Designing a minibinder against ribosomal protein L7Ae

The target is the 50S ribosomal protein L7Ae, an RNA-binding protein, from the archaeon Candidatus Lokiarchaeota.

Target sequence: MSYVDYDVPDALKNKVLDFVKNTVKKNGRIKKGMNECTKSIERSKAKLVVIASDISPAEIVMHLPPIAQEKKIPYVFVNTKAELGKAAEIHTPCSALAILEFDKSIEADFKEILKQTSNLRK

The site is mostly helical. One stretch of the target supplies Met34, Asn35, Thr38, Lys39 and Glu42, and another supplies Glu59, Ile60, Met62, His63, Pro66, Ile67, Gln69 and Glu70. Loops add Met1, Ser56 and Pro57.

Starting binder: SREELREQLVEAYFEVFMALHGGRDTRRPAKAIVEVMDEMEKLGYPDLTEEEIEEIGEEALEKLESQ

Structure prediction before any mutation:
Amino acid sequence: MSYVDYDVPDALKNKVLDFVKNTVKKNGRIKKGMNECTKSIERSKAKLVVIASDISPAEIVMHLPPIAQEKKIPYVFVNTKAELGKAAEIHTPCSALAILEFDKSIEADFKEILKQTSNLRK
Amino acid sequence: SREELREQLVEAYFEVFMALHGGRDTRRPAKAIVEVMDEMEKLGYPDLTEEEIEEIGEEALEKLESQ
């Protein structure tokens, strides 16, 4: 059973990884890992949830898409936990993260990601 | 107790698997997972590790397969 419930083009995946990296570089706020991501969604603090597509077992992240849907928080998939960890500038793979705050200078990139994500989700 | 909450989490993951197997919406059982995690935090228990979630998921799948 797969938790990846829609396909994301490679160009959008790269844009999301760049956005994560730029959020960190510009002193934005992210919460890393399944537990912190879950809390951020439940408390409606997350603006975007990023989930790696290579998580096994799926139980680690499988609840994230449905709770994000319920809270109307956008979520998007990238290829691997290794690349997501690297984008977040941590020394370990990252299964999922939530972006809570980001600098105004990258708001246009955020809006473009939301637009492309909404066009893909049915 | 933490062990009681862990068993509730096994049940919540079991319900997610049941919903997926039946083609049903998973939002309600996923909420149950979050509720258990929130109760653990309120009682001051440490967060579950990914390894613990893996074990809980295996128990839930065994329960599903025994149905």
């Amino acid at each position: 059973m797969s938790y990846v419930d829609y396909d994301v083009p490679d160009a959008l995946k790269n844009k999301v990884l760049d956005f994560v990296k730029n959020t960190v570089k510009k002193n934005g706020r992210i919460k890393k890992g399944m537990n912190e991501c879950t809390k951020s969604i439940e408390r409606s603090k997350a603006k975007l949830v990023v989930i790696a597509s290579d998580i096994s077992p799926a139980e680690i992240v499988m609840h994230l898409p449905p709770i994000a849907q319920e809270k109307k928080i956008p979520y998007v998939f990238v290829n691997t936990k290794a690349e997501l960890g690297k984008a977040a500038e941590i020394h370990t793979p990252c299964s999922a993260l939530a972006i809570l705050e980001f600098d105004k200078s990258i708001e246009a990139d955020f809006k473009e990601i939301l637009k492309q994500t909404s066009n893909l989700r049915k | 107790s933490r062990e009681e909450l862990r068993e509730q989490l096994v049940e919540a993951y079991f319900e997610v698997f049941m919903a997926l197997h039946g083609g049903r919406d998973t939002r309600r059982p996923a909420k149950a997972i979050v509720e258990v995690m929130d109760e653990m935090e309120k009682l001051g228990y440490p967060d579950l590790t990914e390894e613990e979630i893996e074990e809980i998921g295996e128990e839930a799948l065994e329960k599903l397969e025994s149905q």

This 67-residue binder meets the site with three helices. Its Tyr13 and Phe17, on the first helix, lie against target Glu59 and Met62. Its second helix runs past target His63, Pro66 and Thr38, and its third reaches target Met34 and Ile60. Each variant carries mutations in the binder and is compared with the parent, the best design so far. All structures and effects here come from a predictive model, and real binding may differ.

The first variant has leucine in place of Phe17 and tryptophan in place of Glu50, and computed binding goes down. In the parent, Phe17 rests on target Glu59 and Met62, and Glu50 on target Ile60. The variant has no reliable pose, so the contacts cannot separate the lost ring from the added bulk.

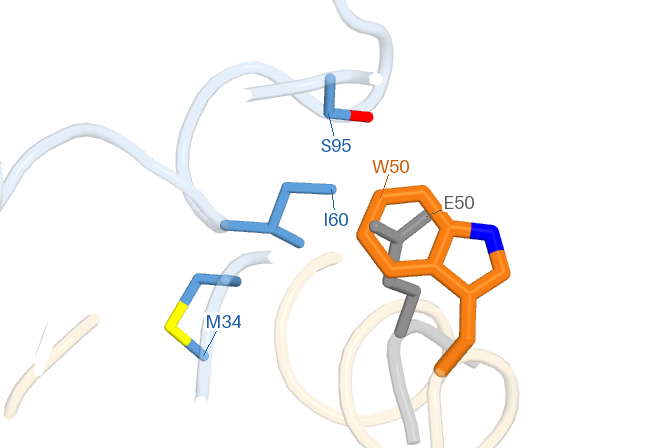
Tryptophan in place of Glu50 near target Met34, Ile60 and Ser95, with the old side chain gray, the new one orange and target residues blue. Throughout, dashed lines are the polar contacts of just the one model drawn; the description keeps to bonds found in a majority of the models.

With serine in place of Tyr13 and arginine in place of Val34, computed binding falls steeply. Tyr13 hydrogen-bonds to the backbone of target Glu59 and covers target Met62, while Val34 fits among target Thr38, Glu42 and Ile67. Again the model cannot place the binder with confidence. Serine is probably too short for the first role, and arginine may be too long for the second.

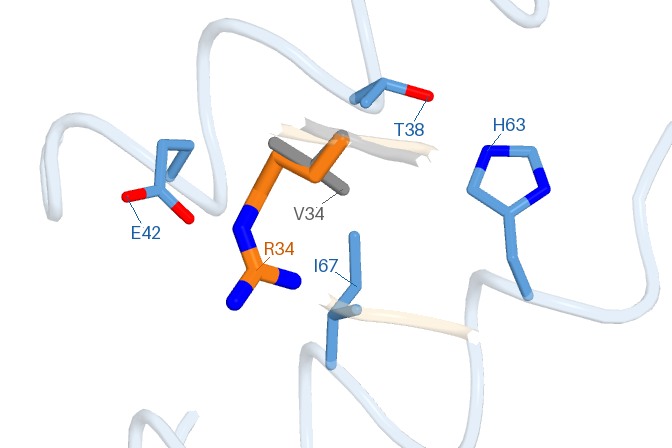
Arginine in place of Val34, laid onto the parent's pose, with target Thr38, Glu42, His63 and Ile67.

Leucine in place of Met37 and phenylalanine in place of Ile53 raise computed binding, and this variant becomes the parent. Position 37 moves from target Met34 to Thr38. Phe53 lies against target Met34 and Asn35, where isoleucine touched Met34, Glu59 and Ile60. The binder's Tyr13 now hydrogen-bonds to target His63 and the Ile60 backbone. The reshaped hydrophobic pair may fit better, though neither mutation can take the credit alone.

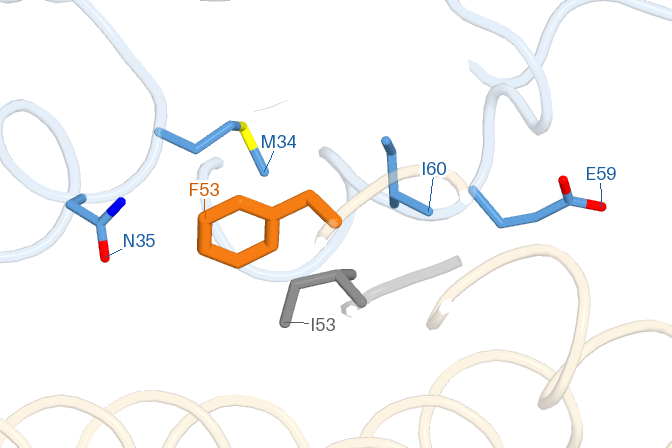
Phenylalanine in place of Ile53, with target Met34, Asn35, Glu59 and Ile60.

Putting glutamine in place of both Glu50 and Phe53 lowers computed binding. In this parent, Glu50 hydrogen-bonds to target Ser95 and the Met34 backbone, and glutamine keeps only the Ser95 bond. Gln53 trades ring packing for bonds to the backbone of target Met34 and Asn35. The binder shifts and its Tyr13 loses its previous partners, which the new polar contacts apparently do not offset.

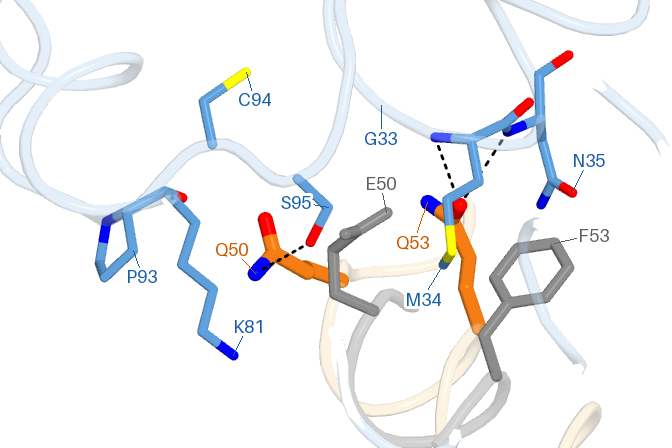
Glutamine in place of Phe53 and Glu50, near target Met34, Asn35 and Ser95.

Next come isoleucine in place of Leu20 and lysine in place of Arg27, and computed binding goes down. Position 20 keeps target Met62 but exchanges Glu59 for Met1. Lysine, like arginine, only grazes target Pro66. These small differences do not explain the loss.

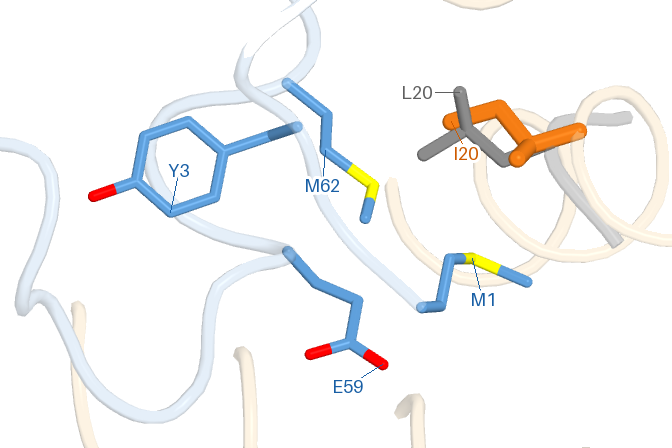
Isoleucine in place of Leu20, with target Met1, Tyr3, Glu59 and Met62.

Valine in place of Leu37 and glutamate in place of Phe53 leave computed binding about level, and the parent stays. The pose shifts, with position 37 moving from target Thr38 to Asn35. Glu53 keeps the ring's neighbours and adds hydrogen bonds to target Asn35 and the Met34 backbone. A polar side chain can evidently serve here, perhaps because the backbone amides at the start of a helix welcome a negative charge.

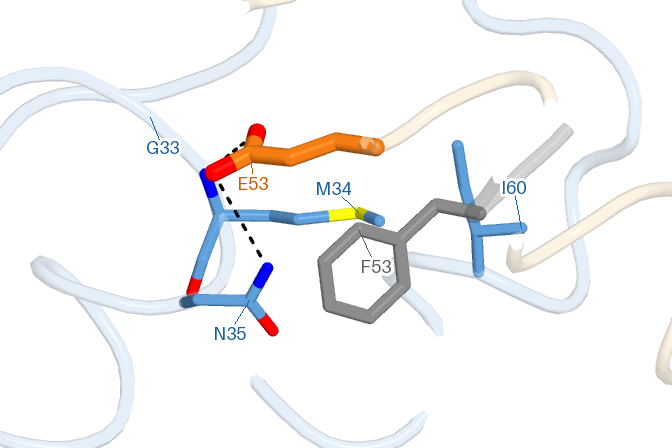
Glutamate in place of Phe53, with target Gly33, Met34, Asn35 and Ile60.

When serine in place of Tyr13 is paired with isoleucine in place of Arg27, computed binding drops. Ile27 sits against target Pro66 and Glu70, more closely engaged than the arginine. Ser13, however, only brushes target Met62 and loses the tyrosine's packing and hydrogen bonds at target Ile60 and His63. Both variants with Ser13 fare badly, suggesting that the tyrosine is an anchor.

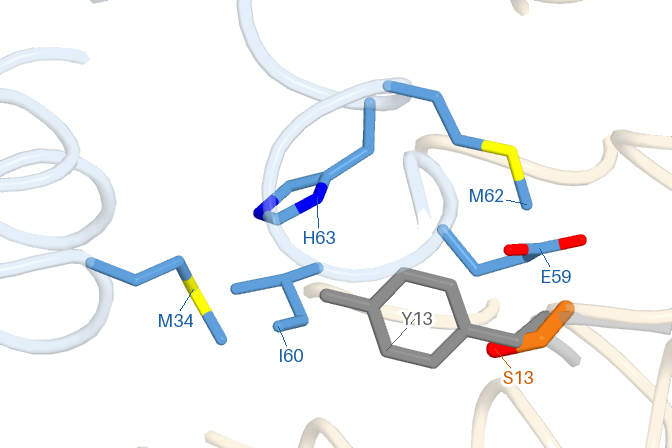
Serine in place of Tyr13, with target Glu59, Ile60, Met62 and His63.

Phenylalanine in place of Ala30 and tryptophan in place of Glu41 send computed binding down. Phe30 adds target Met62 to the alanine's contacts with His63 and Pro66. Trp41 lies on target Thr38 and Lys39 but gives up the glutamate's salt bridges to Lys39 and Arg43. The binder's Tyr13 also changes partners. The extra surface seemingly fails to repay the lost charge pairing or the rearrangement.

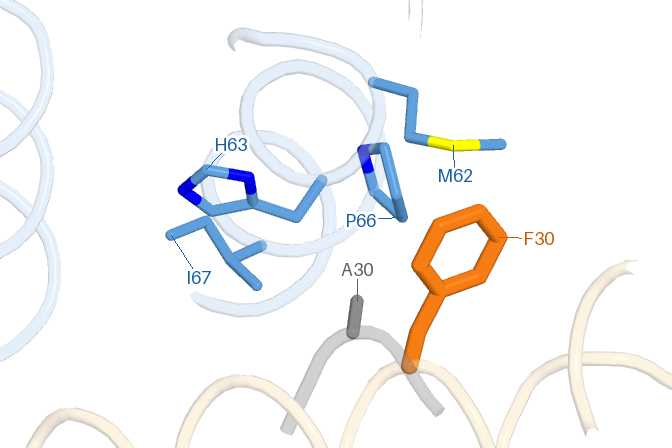
Phenylalanine in place of Ala30, with target Met62, His63, Pro66 and Ile67.

With tyrosine in place of Ile33 and serine in place of Leu37, computed binding declines. Position 33 leaves target His63 to hydrogen-bond with Asn35, and position 37 leaves target Thr38 and hardly reaches Asn35 and Lys39. The binder's Val34 also loses target Ile67. The middle of the second helix appears to need its nonpolar packing.

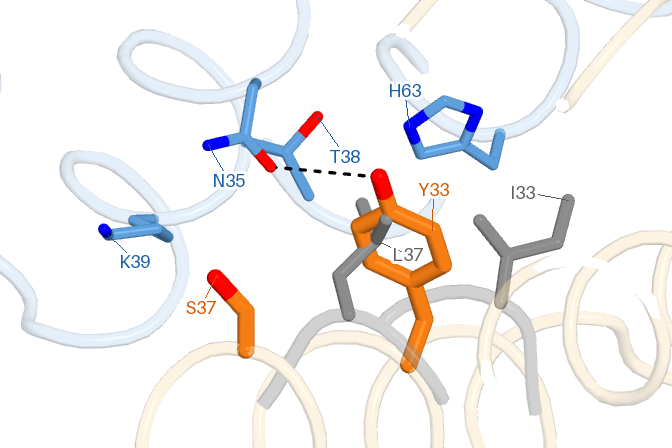
Serine in place of Leu37 and tyrosine in place of Ile33, with target Asn35, Thr38, Lys39 and His63.

Computed binding goes down with serine in place of Ala30 and tryptophan in place of Glu54. Ser30 keeps target His63 but loses Pro66, a nonpolar ring that plausibly prefers alanine's methyl group. Trp54 rests on target Ile55 and Ile60 at the price of a salt bridge with target Lys81. Either exchange could be responsible.

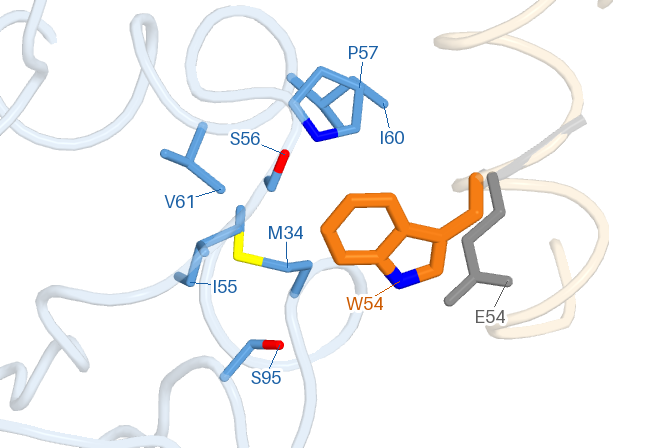
Tryptophan in place of Glu54, with the parent laid onto the new pose, near target Ile55, Pro57 and Ile60.

Glutamate in place of Arg27 together with alanine in place of Glu50 lowers computed binding. Where the arginine grazed target Pro66, Glu27 sits near the like charge of target Glu70. Ala50 makes no lasting contact, forfeiting the hydrogen bonds to target Ser95 and the Met34 backbone. Repulsion and lost bonding are both possible causes.

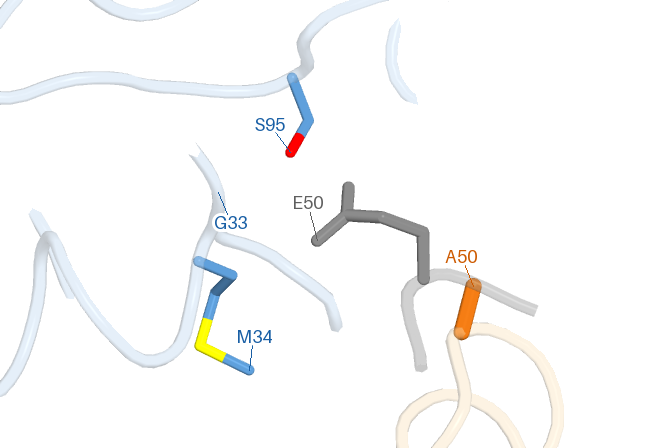
Alanine in place of Glu50, with target Gly33, Met34 and Ser95.

Glutamate in place of Arg27 returns, now with arginine in place of Leu61, and computed binding goes up sharply. This variant becomes the parent. Leu61 only skimmed target Pro57 and Glu59, whereas Arg61 forms a salt bridge with Glu59. The pose shifts, Glu27 settles against target Glu70, and the binder's Tyr13 returns to target Glu59 and Met62. Since Glu27 also appears in a losing variant, the new charge pair is the likelier cause, although Arg61 is never tested alone.

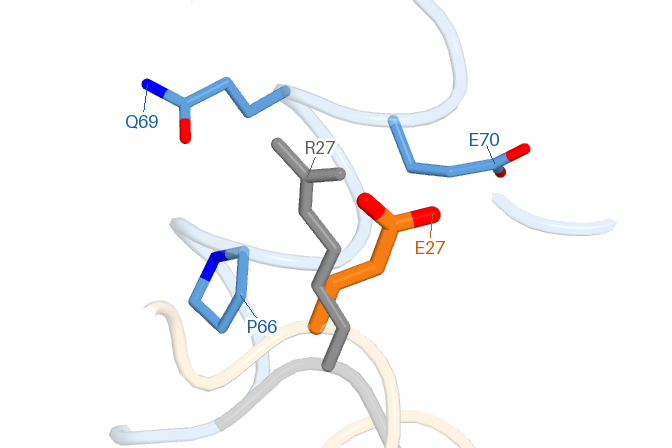
Glutamate in place of Arg27, with target Pro66, Gln69 and Glu70.

Tyrosine in place of Phe17 and valine in place of Glu50 lift computed binding, and both are carried forward. Tyr17 keeps the ring on target Met62, adds Met1 and hydrogen-bonds to target Glu59. Glu50 lay against target Ile60 in this pose, and valine only lightly touches Ser56, Pro57 and Ile60. The gain could come from the new hydroxyl group, from removing a negative charge near an acidic patch, or from both.

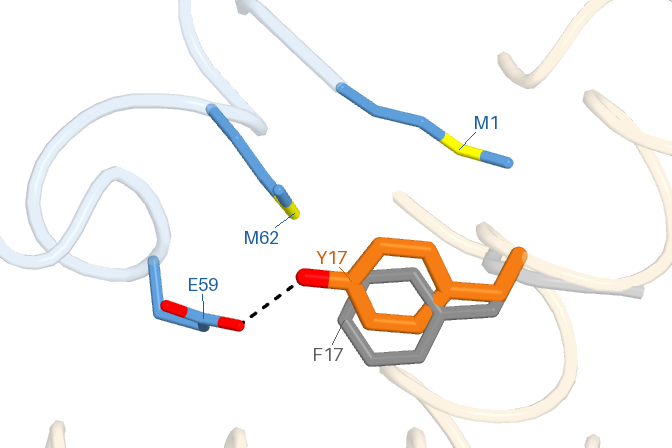
Tyrosine in place of Phe17, with target Met1, Glu59 and Met62.

With glutamate in place of Asp47 and leucine in place of Glu58, computed binding plunges. In the parent, the loop residue Asp47 just reaches target Asn35, and Glu58 has no steady partner on the target. The variant yields no dependable pose, and such slight contacts do not explain why.

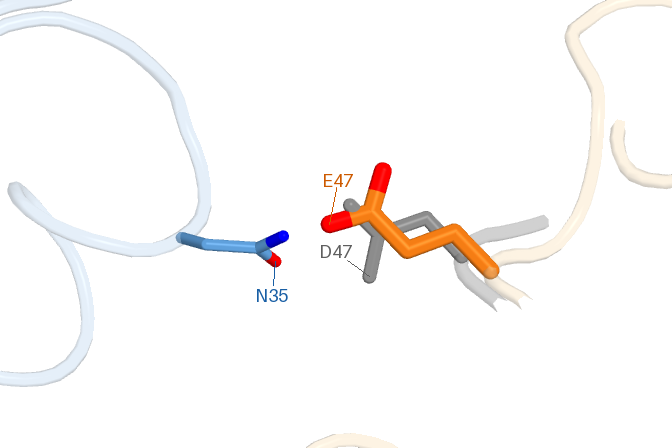
Glutamate in place of Asp47, laid onto the parent's pose, beside target Asn35.

Lysine in place of Tyr17 and glutamate in place of Val50 bring a large fall in computed binding. Lys17 forms a salt bridge with target Glu59 and still touches Met62, but loses Met1. Glu50 hydrogen-bonds to the target Met34 backbone, and the binder shifts, moving its Tyr13 off target Glu59 and Met62. Earlier parents tolerate Glu50, so the missing ring is the stronger suspect. A salt bridge to Glu59 is apparently no guarantee of a gain.

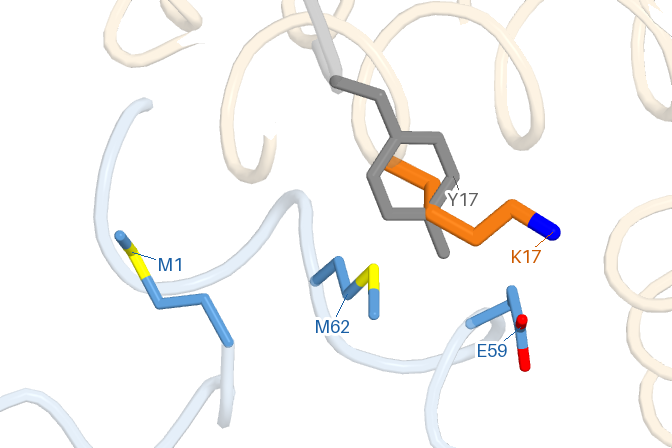
Lysine in place of Tyr17, with target Met1, Glu59 and Met62.

Lysine in place of Glu27 and methionine in place of Phe53 reduce computed binding. Lys27 keeps target Pro66 but loses Glu70, despite the opposite charge. Met53 retains target Glu59 and Ile60 but loses the ring's contact with Met34. Thinner packing at both positions may account for the drop.

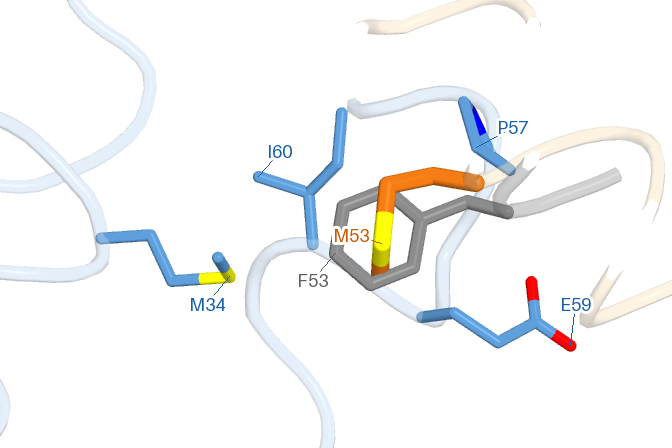
Methionine in place of Phe53, with target Met34, Pro57, Glu59 and Ile60.

The best design overall therefore carries Tyr17, Glu27, Leu37, Val50, Phe53 and Arg61. Its computed binding is far above that of the starting binder, and its interface is predicted with confidence.

Final binder: SREELREQLVEAYFEVYMALHGGRDTERPAKAIVEVLDEMEKLGYPDLTVEEFEEIGEEAREKLESQ

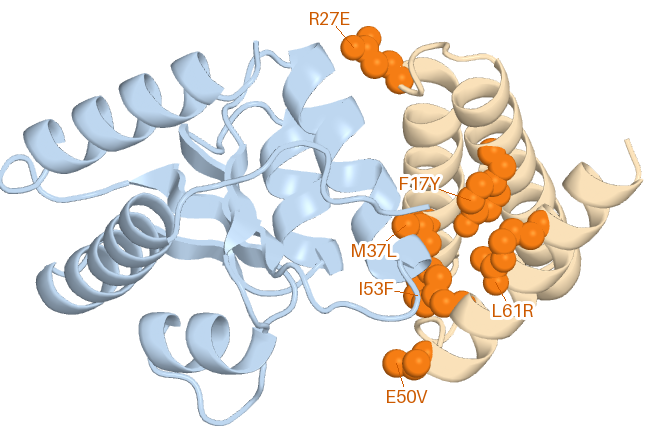
The whole final complex, with the target pale blue, the binder pale orange and the side chains that differ from the start as orange spheres.

The predictions favor a binder that surrounds target Glu59 and Met62, with tyrosines at binder positions 13 and 17 for packing and hydrogen bonding, and arginine at 61 for a salt bridge. Along the second helix they favor compact nonpolar residues, Ala30, Ile33, Val34 and Leu37, facing target Pro66, His63, Thr38 and Met34, with binder Glu41 paired to target Lys39. Phenylalanine at binder position 53 covers target Met34 and Ile60, though glutamate holds level in an earlier pose. Binder position 27 shows no simple charge preference.

Because the mutations come in pairs, the cautions are tentative. The predictions disfavor removing either aromatic ring, placing bulky or polar residues in the packed middle of the second helix, trading salt bridges for tryptophan, and changing binder Asp47 and Glu58 together.